# Designing a minibinder against a Streptomyces TetR/AcrR family protein

The target was a TetR/AcrR family transcriptional regulator C-terminal domain-containing protein from Streptomyces sp. TRM68367, possibly just one domain of it.

Target sequence: MRRLAERLGTGSTTLYWHVKTKDDVLDLALDAIFHDVPVPRGGGDWCRDVTALLTGWRAALLAHPWSAALLSRPMLGPNVLARSEFLYATLRAAGITGPHLTAAAYGLSNYVIGSALMQATWQPGDDDAAQRAAQEHVQAGADRYPTLAAHGPFTGGDWDTTFTLGLTYLLDGILANAVG

Starting binder, 76 residues: GDDDDDDDDDEKAKKLMDKIIEKLKKKREEIKDDPNLKNLYDMVDELIKFFTEMKKTGMYNLPDAIIFENVLESFL

The predicted pose of the binder on its target:
Amino acid sequence: MRRLAERLGTGSTTLYWHVKTKDDVLDLALDAIFHDVPVPRGGGDWCRDVTALLTGWRAALLAHPWSAALLSRPMLGPNVLARSEFLYATLRAAGITGPHLTAAAYGLSNYVIGSALMQATWQPGDDDAAQRAAQEHVQAGADRYPTLAAHGPFTGGDWDTTFTLGLTYLLDGILANAVG
Amino acid sequence: GDDDDDDDDDEKAKKLMDKIIEKLKKKREEIKDDPNLKNLYDMVDELIKFFTEMKKTGMYNLPDAIIFENVLESFL
Repeated sequence: MRRLAERLGTGSTTLYWHVKTKDDVLDLALDAIFHDVPVPRGGGDWCRDVTALLTGWRAALLAHPWSAALLSRPMLGPNVLARSEFLYATLRAAGITGPHLTAAAYGLSNYVIGSALMQATWQPGDDDAAQRAAQEHVQAGADRYPTLAAHGPFTGGDWDTTFTLGLTYLLDGILANAVG
Repeated sequence: GDDDDDDDDDEKAKKLMDKIIEKLKKKREEIKDDPNLKNLYDMVDELIKFFTEMKKTGMYNLPDAIIFENVLESFL
């Protein structure tokens, strides 16, 4: 008979003593999503490794739509911490230190979280009705907002391509400004 | 094949969510009169509200329901 604590990598007694509220239970469930996020082997191209980690992180959040409501909470479970440790260690091994390490790690993490939250908000359960309504609203104001009407976030854009390009911009900026 | 039949995964998820809510309600009834378990009672009550709303909106899948069952196994 397997206990949840064994599946999450904690002892069952530790789980019982740390769980006091509904939010504690949801934090454990949120961390369980990350059990299957691949952690790269490391030791290679740090940009490729960070891209692989964060792409897997985004995919885990999108596969579990209920998680979007919890993304503002501190994520301190063992599965999330293992992935966060890999991110920080990888950036540090690339020569990124001090305030640059904090900025790089927060910028990358916030980009993943914000990207997943935005997509889940506008396309819940792959339902694009909210996205279409937003596009129609912007089109109605096209005289005042011609750039948004032509190129705005709801013009049928590819969420995956936009995420990958934005991640590339962040990594290029980090490489140019924070790596010695 | 039968292992890849996604047509019944929605039904499995609904049944598992019903089971989770039922177990929580049984737990709430079990502990309602113990003043030493007030915090546990409040936690279980809030979980019932959360899962009832999640069932109503349908914003979960079968892997989610399995995760929730596993998380709750120690309390039920």

The site lay mostly near the target's N-terminus, where the nonpolar helical residues Val25, Leu26, Leu28, Ala29 and Ile33 were flanked by Lys22, His64 and Trp66. The binder met this surface with its second and third helices and the loop between them.

Every structure and outcome here came from a prediction model, and none was measured in a lab. Each trial was compared with the baseline, the best design up to that point.

## Trial 1: Phe75→Val

We began near the end of binder helix 3, where Phe75 rested on the target's Val19. Phe75→Val gave a predicted gain and became the baseline. Valine kept the same contact, suggesting that a small nonpolar side chain was enough here.

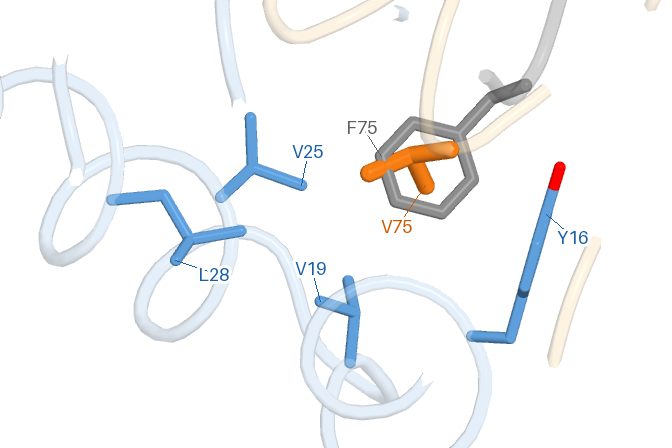
Phe75→Val near target Tyr16, Val19, Val25 and Leu28, with the old side chain gray, the new one orange and target residues blue. In every panel, a dashed line is a polar contact in that particular model; some don't hold up in repeat predictions, and the text doesn't count them.

## Trial 2: Asn70→Lys

Also in helix 3, Asn70 only grazed the target's Arg3 and Leu4. With Asn70→Lys, the design was more likely to bind, by the model, and the mutation was kept. The lysine made no lasting contact with the target, so the contacts left this gain unexplained.

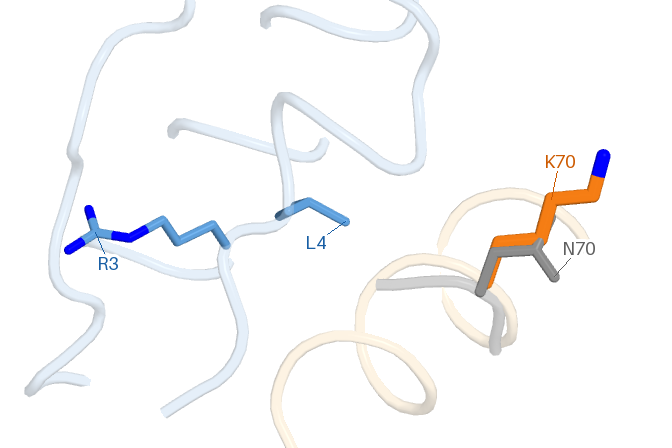
Asn70→Lys beside target Arg3 and Leu4.

## Trial 3: Val71→Lys

Next door, Val71 sat against the target's Ala29. Val71→Lys brought a large predicted loss and was dropped. The model could no longer place the binder with confidence, probably because a charge had been pushed into a nonpolar patch, where it would give up water without finding a partner.

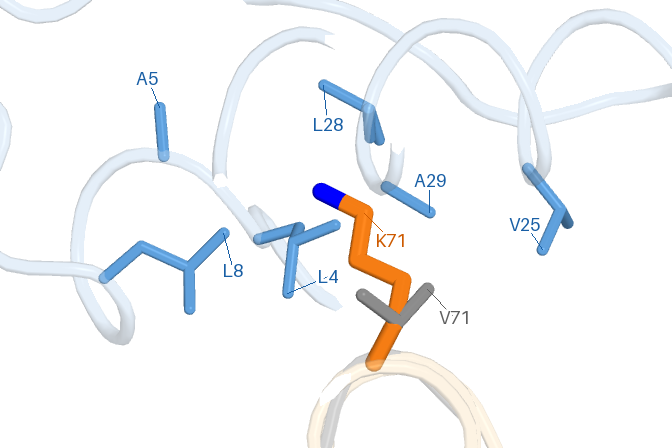
Val71→Lys in superimposed designs, near target Leu4, Val25, Leu28 and Ala29.

## Trial 4: Glu46→Ser

Over in helix 2, Glu46 lay against the target's Lys22. Glu46→Ser made binding less likely, by the model, so glutamate stayed. Serine still touched Lys22, but it offered less surface and no negative charge, either of which may have mattered beside a lysine.

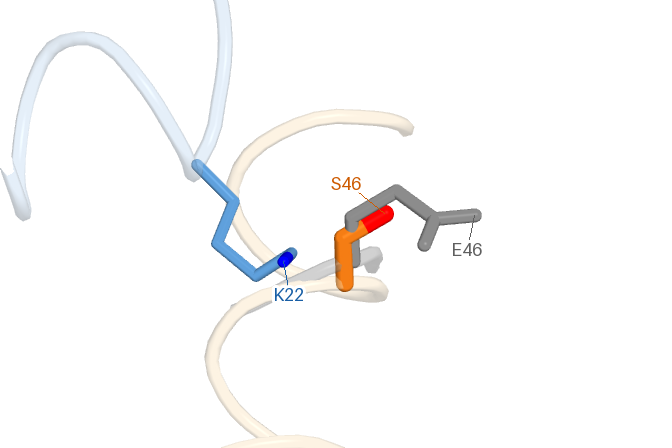
Glu46→Ser beside target Lys22.

## Trial 5: Pro63→Glu

Early in helix 3, the binder's Pro63 brushed the target's His64. Pro63→Glu produced a predicted gain and joined the baseline. Glutamate packed against His64, and binder Met43 picked up target Val19. The added packing may have outweighed the new side chain's closeness to a like charge, the target's Asp36.

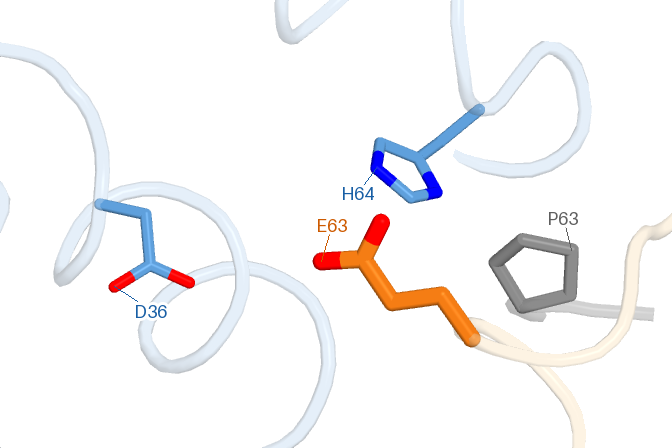
Pro63→Glu near target Asp36 and His64.

## Trial 6: Phe50→Tyr

Phe50, in helix 2, covered the target's Lys22 and Leu26. Phe50→Tyr left the design far less likely to bind, by the model, and was not kept. The binder took a different pose, with tyrosine against target Val19, Lys20, Thr21 and Val25 and hydrogen-bonded to the Lys22 backbone. In this particular sequence, the added hydroxyl may have encouraged a competing arrangement.

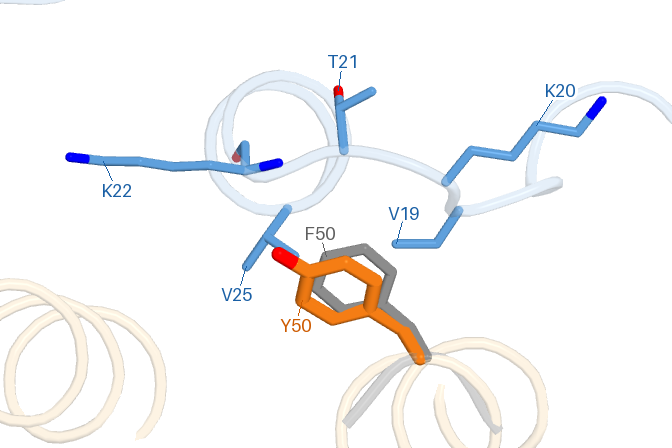
Phe50→Tyr in superimposed designs, with target Val19, Lys20, Thr21, Lys22 and Val25.

## Trial 7: Asp64→Val

The binder's Asp64, in helix 3, both packed against and hydrogen-bonded to the target's His64 and Trp66. Asp64→Val caused a large predicted loss and was discarded. No reliable pose emerged. A valine side chain cannot form hydrogen bonds, and losing that pair was the likely cause.

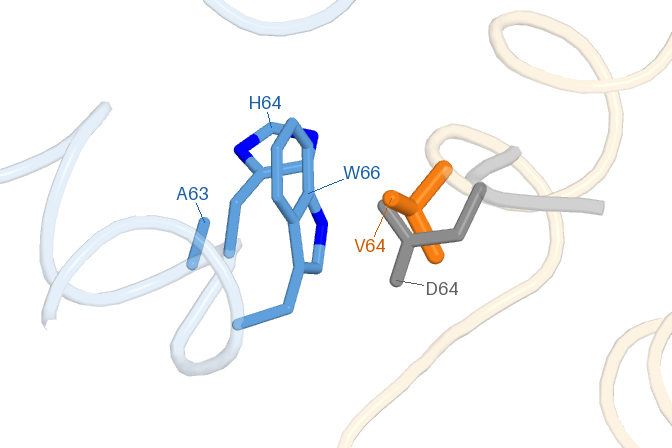
Asp64→Val near target Ala63, His64 and Trp66.

## Trial 8: Asp64→Ser

Asp64→Ser replaced the same partner of target His64 and Trp66. The predicted outcome was essentially unchanged, and aspartate stayed. Serine preserved both hydrogen bonds and the packing on Trp66, though binder Glu63 moved away from target His64 and Asp36, and binder Val71 lost a contact with Leu4. Set beside the valine result, this suggested that hydrogen bonding mattered more here than charge.

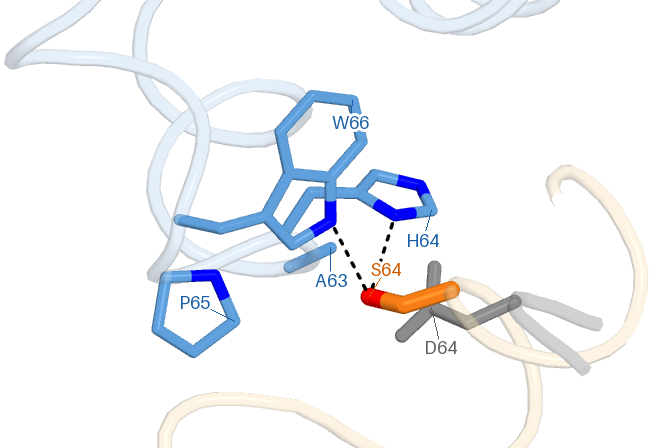
Asp64→Ser near target Ala63, His64, Pro65 and Trp66.

## Trial 9: Asn61→Ile

In the connecting loop, binder Asn61 had initially hydrogen-bonded to the backbone of target Ala63, but now only skimmed Ala63 and His64. After Asn61→Ile, the model judged binding far less likely, and the baseline stood. The pose shifted, isoleucine found no steady partner, and binder Met43 and Val71 lost contacts. Asparagine often shapes the turn into a helix, a job that branched isoleucine may have done poorly.

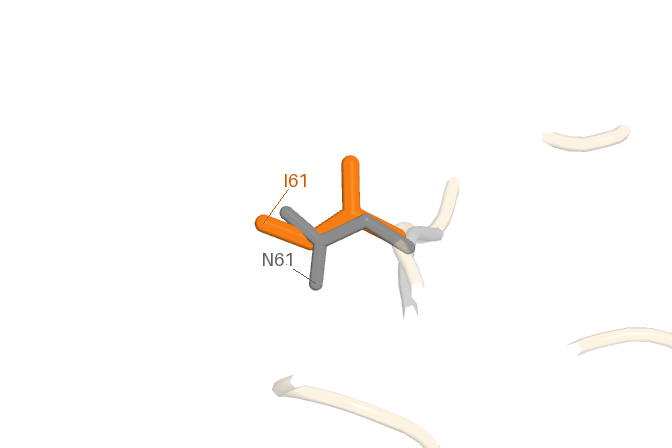
Asn61→Ile in superimposed designs, with no target residue near enough to draw.

## Trial 10: Asn36→Asp, Val44→Ala and Glu73→Lys

Asn36→Asp fell in a binder loop, Val44→Ala in helix 2 and Glu73→Lys in helix 3. None of the old residues touched the target consistently. The prediction hardly moved, and the set was left behind. Of the three, only Lys73 grazed the target, at Arg7, while binder Met43 and Val71 lost their contacts with Val19 and Leu4. Distance from the interface probably muted these mutations.

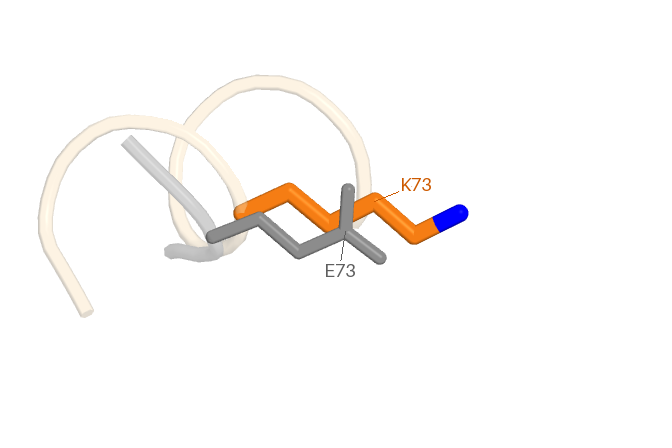
Glu73→Lys, with no target residue close enough to be shown.

## Trial 11: Glu46→Pro, Leu47→Tyr and Glu63→Asp

Here Glu46→Pro and Leu47→Tyr in helix 2 came with Glu63→Asp. Both helix 2 residues had touched target Lys22, Leu47 also met Val25, and Glu63 lay on His64 near Asp36. A large predicted loss followed, and none was kept. In a shifted pose, Pro46 and Asp63 made no steady contact, while Tyr47 packed on Val25 and Leu26 and hydrogen-bonded to the Val25 backbone. Proline may have distorted the helix, or tyrosine crowded the interface; the trial could not separate them.

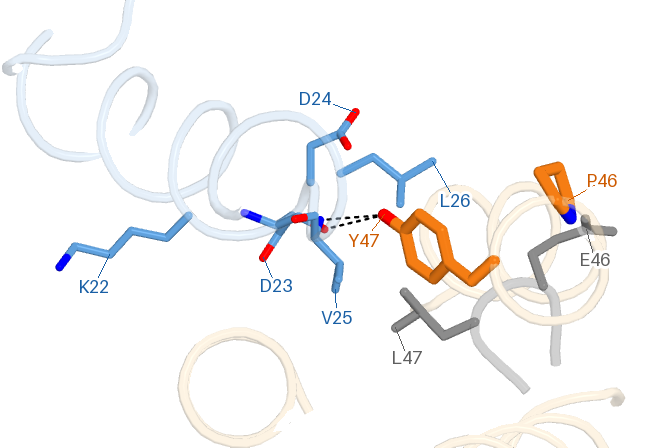
Leu47→Tyr and Glu46→Pro near target Lys22, Val25 and Leu26.

## Trial 12: Phe50→Tyr, Glu63→Leu and Ile67→Tyr

This trial combined Phe50→Tyr, Glu63→Leu and Ile67→Tyr, whose old side chains rested on target Lys22 and Leu26, on His64, and on Ala29, respectively. By the model, the variant was far less likely to bind, and it was set aside. Its placement was uncertain. A tyrosine at 67 might have been too bulky against Ala29, but Phe50→Tyr had already given a large loss alone.

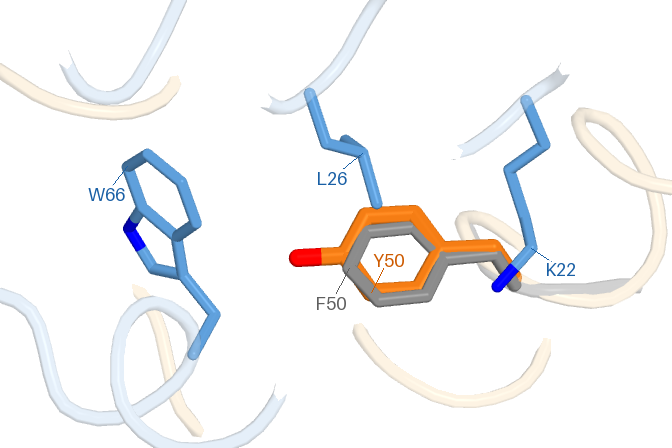
Phe50→Tyr in superimposed designs, near target Lys22, Leu26 and Trp66.

## Trial 13: Leu47→Phe, Phe50→Tyr and Ser74→Tyr

Leu47→Phe and Phe50→Tyr altered the face covering target Lys22, Val25 and Leu26, while Ser74→Tyr replaced a helix 3 contact with Leu4. The predicted loss was large, and the baseline held. The model settled on no convincing pose. Three enlarged side chains may have overfilled the interface, though no single one could be blamed.

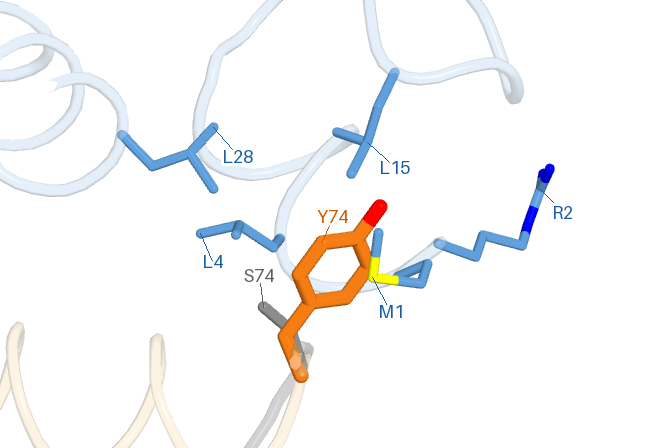
Ser74→Tyr in superimposed designs, near target Met1, Leu4, Leu15 and Leu28.

## Trial 14: Phe50→Tyr, Val71→Ile and Ser74→Lys

Phe50→Tyr now came with Val71→Ile and Ser74→Lys. Phe50 had covered target Lys22 and Leu26, Val71 had touched Leu4, Leu28 and Ala29, and Ser74 had met Leu4. Together they yielded a predicted gain, and all three entered the baseline.

Tyr50 kept phenylalanine's contacts, Ile71 packed on Leu28 and Ala29, and Lys74 reached Tyr16. Binder Ile67 gained target Ala32, while Met43 lost Val19. Perhaps a better-seated helix 3 held the pose that tyrosine alone had upset. No one mutation could take the credit, but the effect of Tyr50 evidently depended on the rest of the sequence.

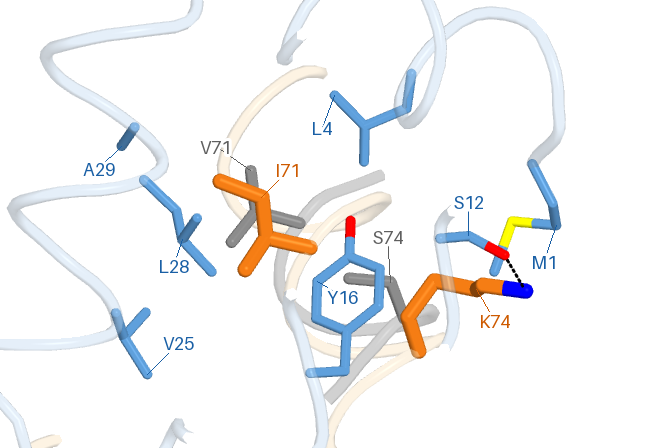
Val71→Ile and Ser74→Lys near target Leu4, Tyr16, Leu28 and Ala29.

## Trial 15: Lys74→Glu

Lys74→Glu reversed the charge of the binder residue lying on target Tyr16. Binding became far less likely, by the model, so lysine remained. No pose was predicted confidently. Lysine can lay its long chain and positive tip against an aromatic ring, whereas a shorter, negative side chain probably suited this spot poorly.

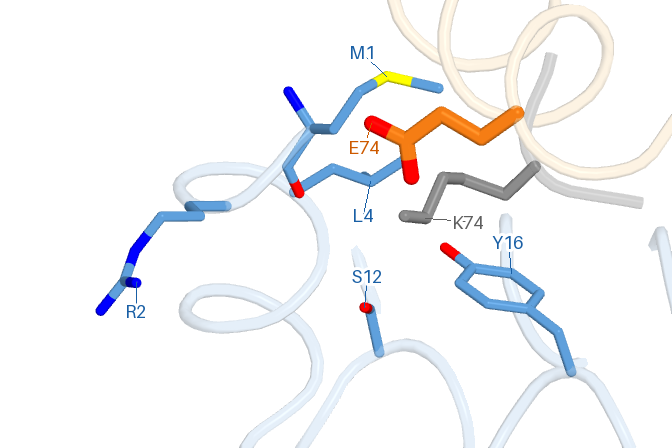
Lys74→Glu in superimposed designs, near target Leu4, Ser12 and Tyr16.

## Trial 16: Glu46→Tyr, Asp64→His and Lys74→Arg

Glu46→Tyr, Asp64→His and Lys74→Arg changed the binder's partners for target Lys22, for His64 and Trp66, and for Tyr16, respectively. The result was a large predicted loss, and the trio was dropped. In a different pose, Tyr46 packed on target Ala32, Ile33, His64 and Trp66 and hydrogen-bonded to Asp36 and the Ala32 backbone. The binder's new His64 held no steady contact, and Arg74 barely reached Lys20 and Thr21. The new contacts apparently could not replace the original ones.

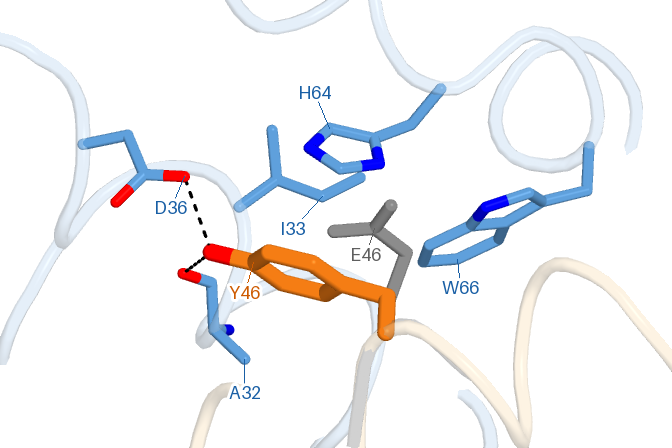
Glu46→Tyr in superimposed designs, with target Ala32, Ile33, Asp36, His64 and Trp66.

## Trial 17: Tyr50→Trp

Tyr50→Trp enlarged the binder ring covering target Lys22 and Leu26. The model saw about the same likelihood of binding, and tyrosine was retained. Tryptophan kept both contacts and added Trp66, suggesting room for a larger ring but no clear reward for it.

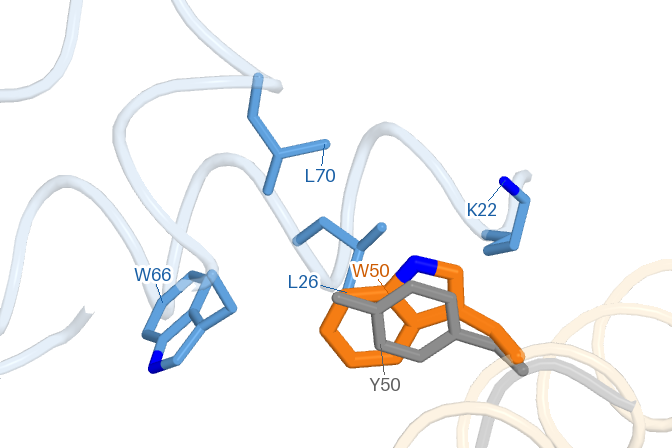
Tyr50→Trp near target Lys22, Leu26, Trp66 and Leu70.

## Trial 18: Leu47→Ser, Glu63→Gln and Lys74→Phe

Leu47→Ser, Glu63→Gln and Lys74→Phe replaced residues touching target Lys22 and Val25, His64, and Tyr16, respectively. They brought a large predicted loss and were not adopted. The binder could not be positioned reliably. Losing leucine's nonpolar cover over Val25 was one plausible cause, but the other two mutations may have contributed.

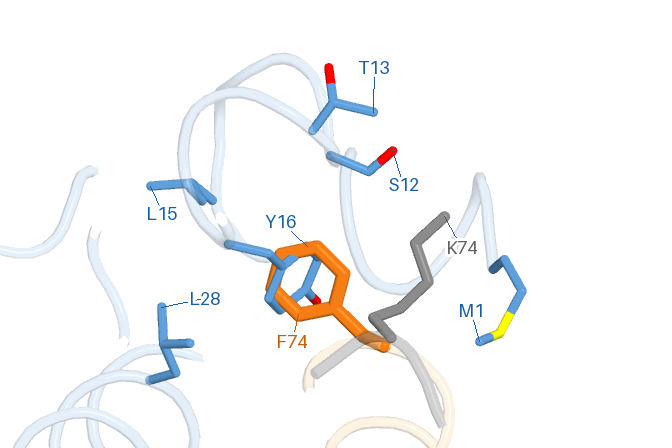
Lys74→Phe in superimposed designs, near target Met1, Leu15, Tyr16 and Leu28.

## What this target wanted from a binder

The best design came from trial 14 and carried Phe50→Tyr, Pro63→Glu, Asn70→Lys, Val71→Ile, Ser74→Lys and Phe75→Val. By the model, it was far more likely to bind than the starting design, and its interface was confidently predicted.

Final sequence: GDDDDDDDDDEKAKKLMDKIIEKLKKKREEIKDDPNLKNLYDMVDELIKYFTEMKKTGMYNLEDAIIFEKILEKVL

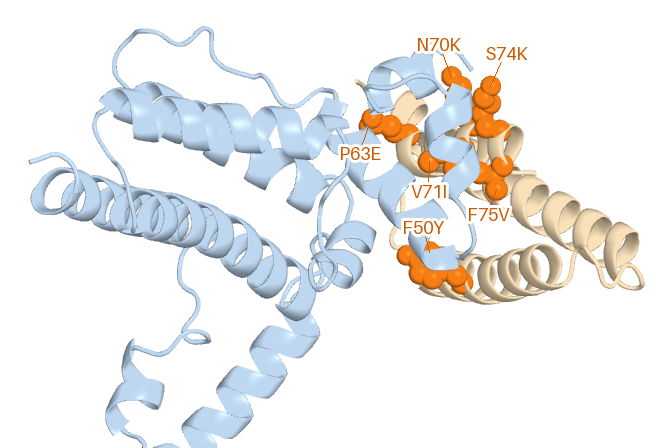
The final complex, with the target pale blue, the binder pale orange and side chains that differ from the start as orange spheres.

The predictions favored a nonpolar core, with binder Leu47, Ile67, Phe68 and Ile71 covering target Val25, Leu28, Ala29, Ala32 and Trp66, and a small Val75 on Val19. Position 50 held an aromatic ring over Lys22 and Leu26, although tyrosine fared well there only alongside Ile71 and Lys74. Binder Met43, Met54 and Met59 added packing but were never varied.

Around that core, the predictions favored a small hydrogen-bonding residue, aspartate or serine, at binder position 64, facing target His64 and Trp66. They also favored Asn61 by the backbone of target Ala63, Glu46 beside Lys22, Glu63 against His64, Lys74 on Tyr16 and, for unclear reasons, Lys70.

The clearest things to avoid, by the model, were a positive charge at binder position 71, a negative one at 74, and branched nonpolar residues at 61 or 64. Combinations that replaced Leu47 or Ile67 also brought large predicted losses, though those positions were never tested alone.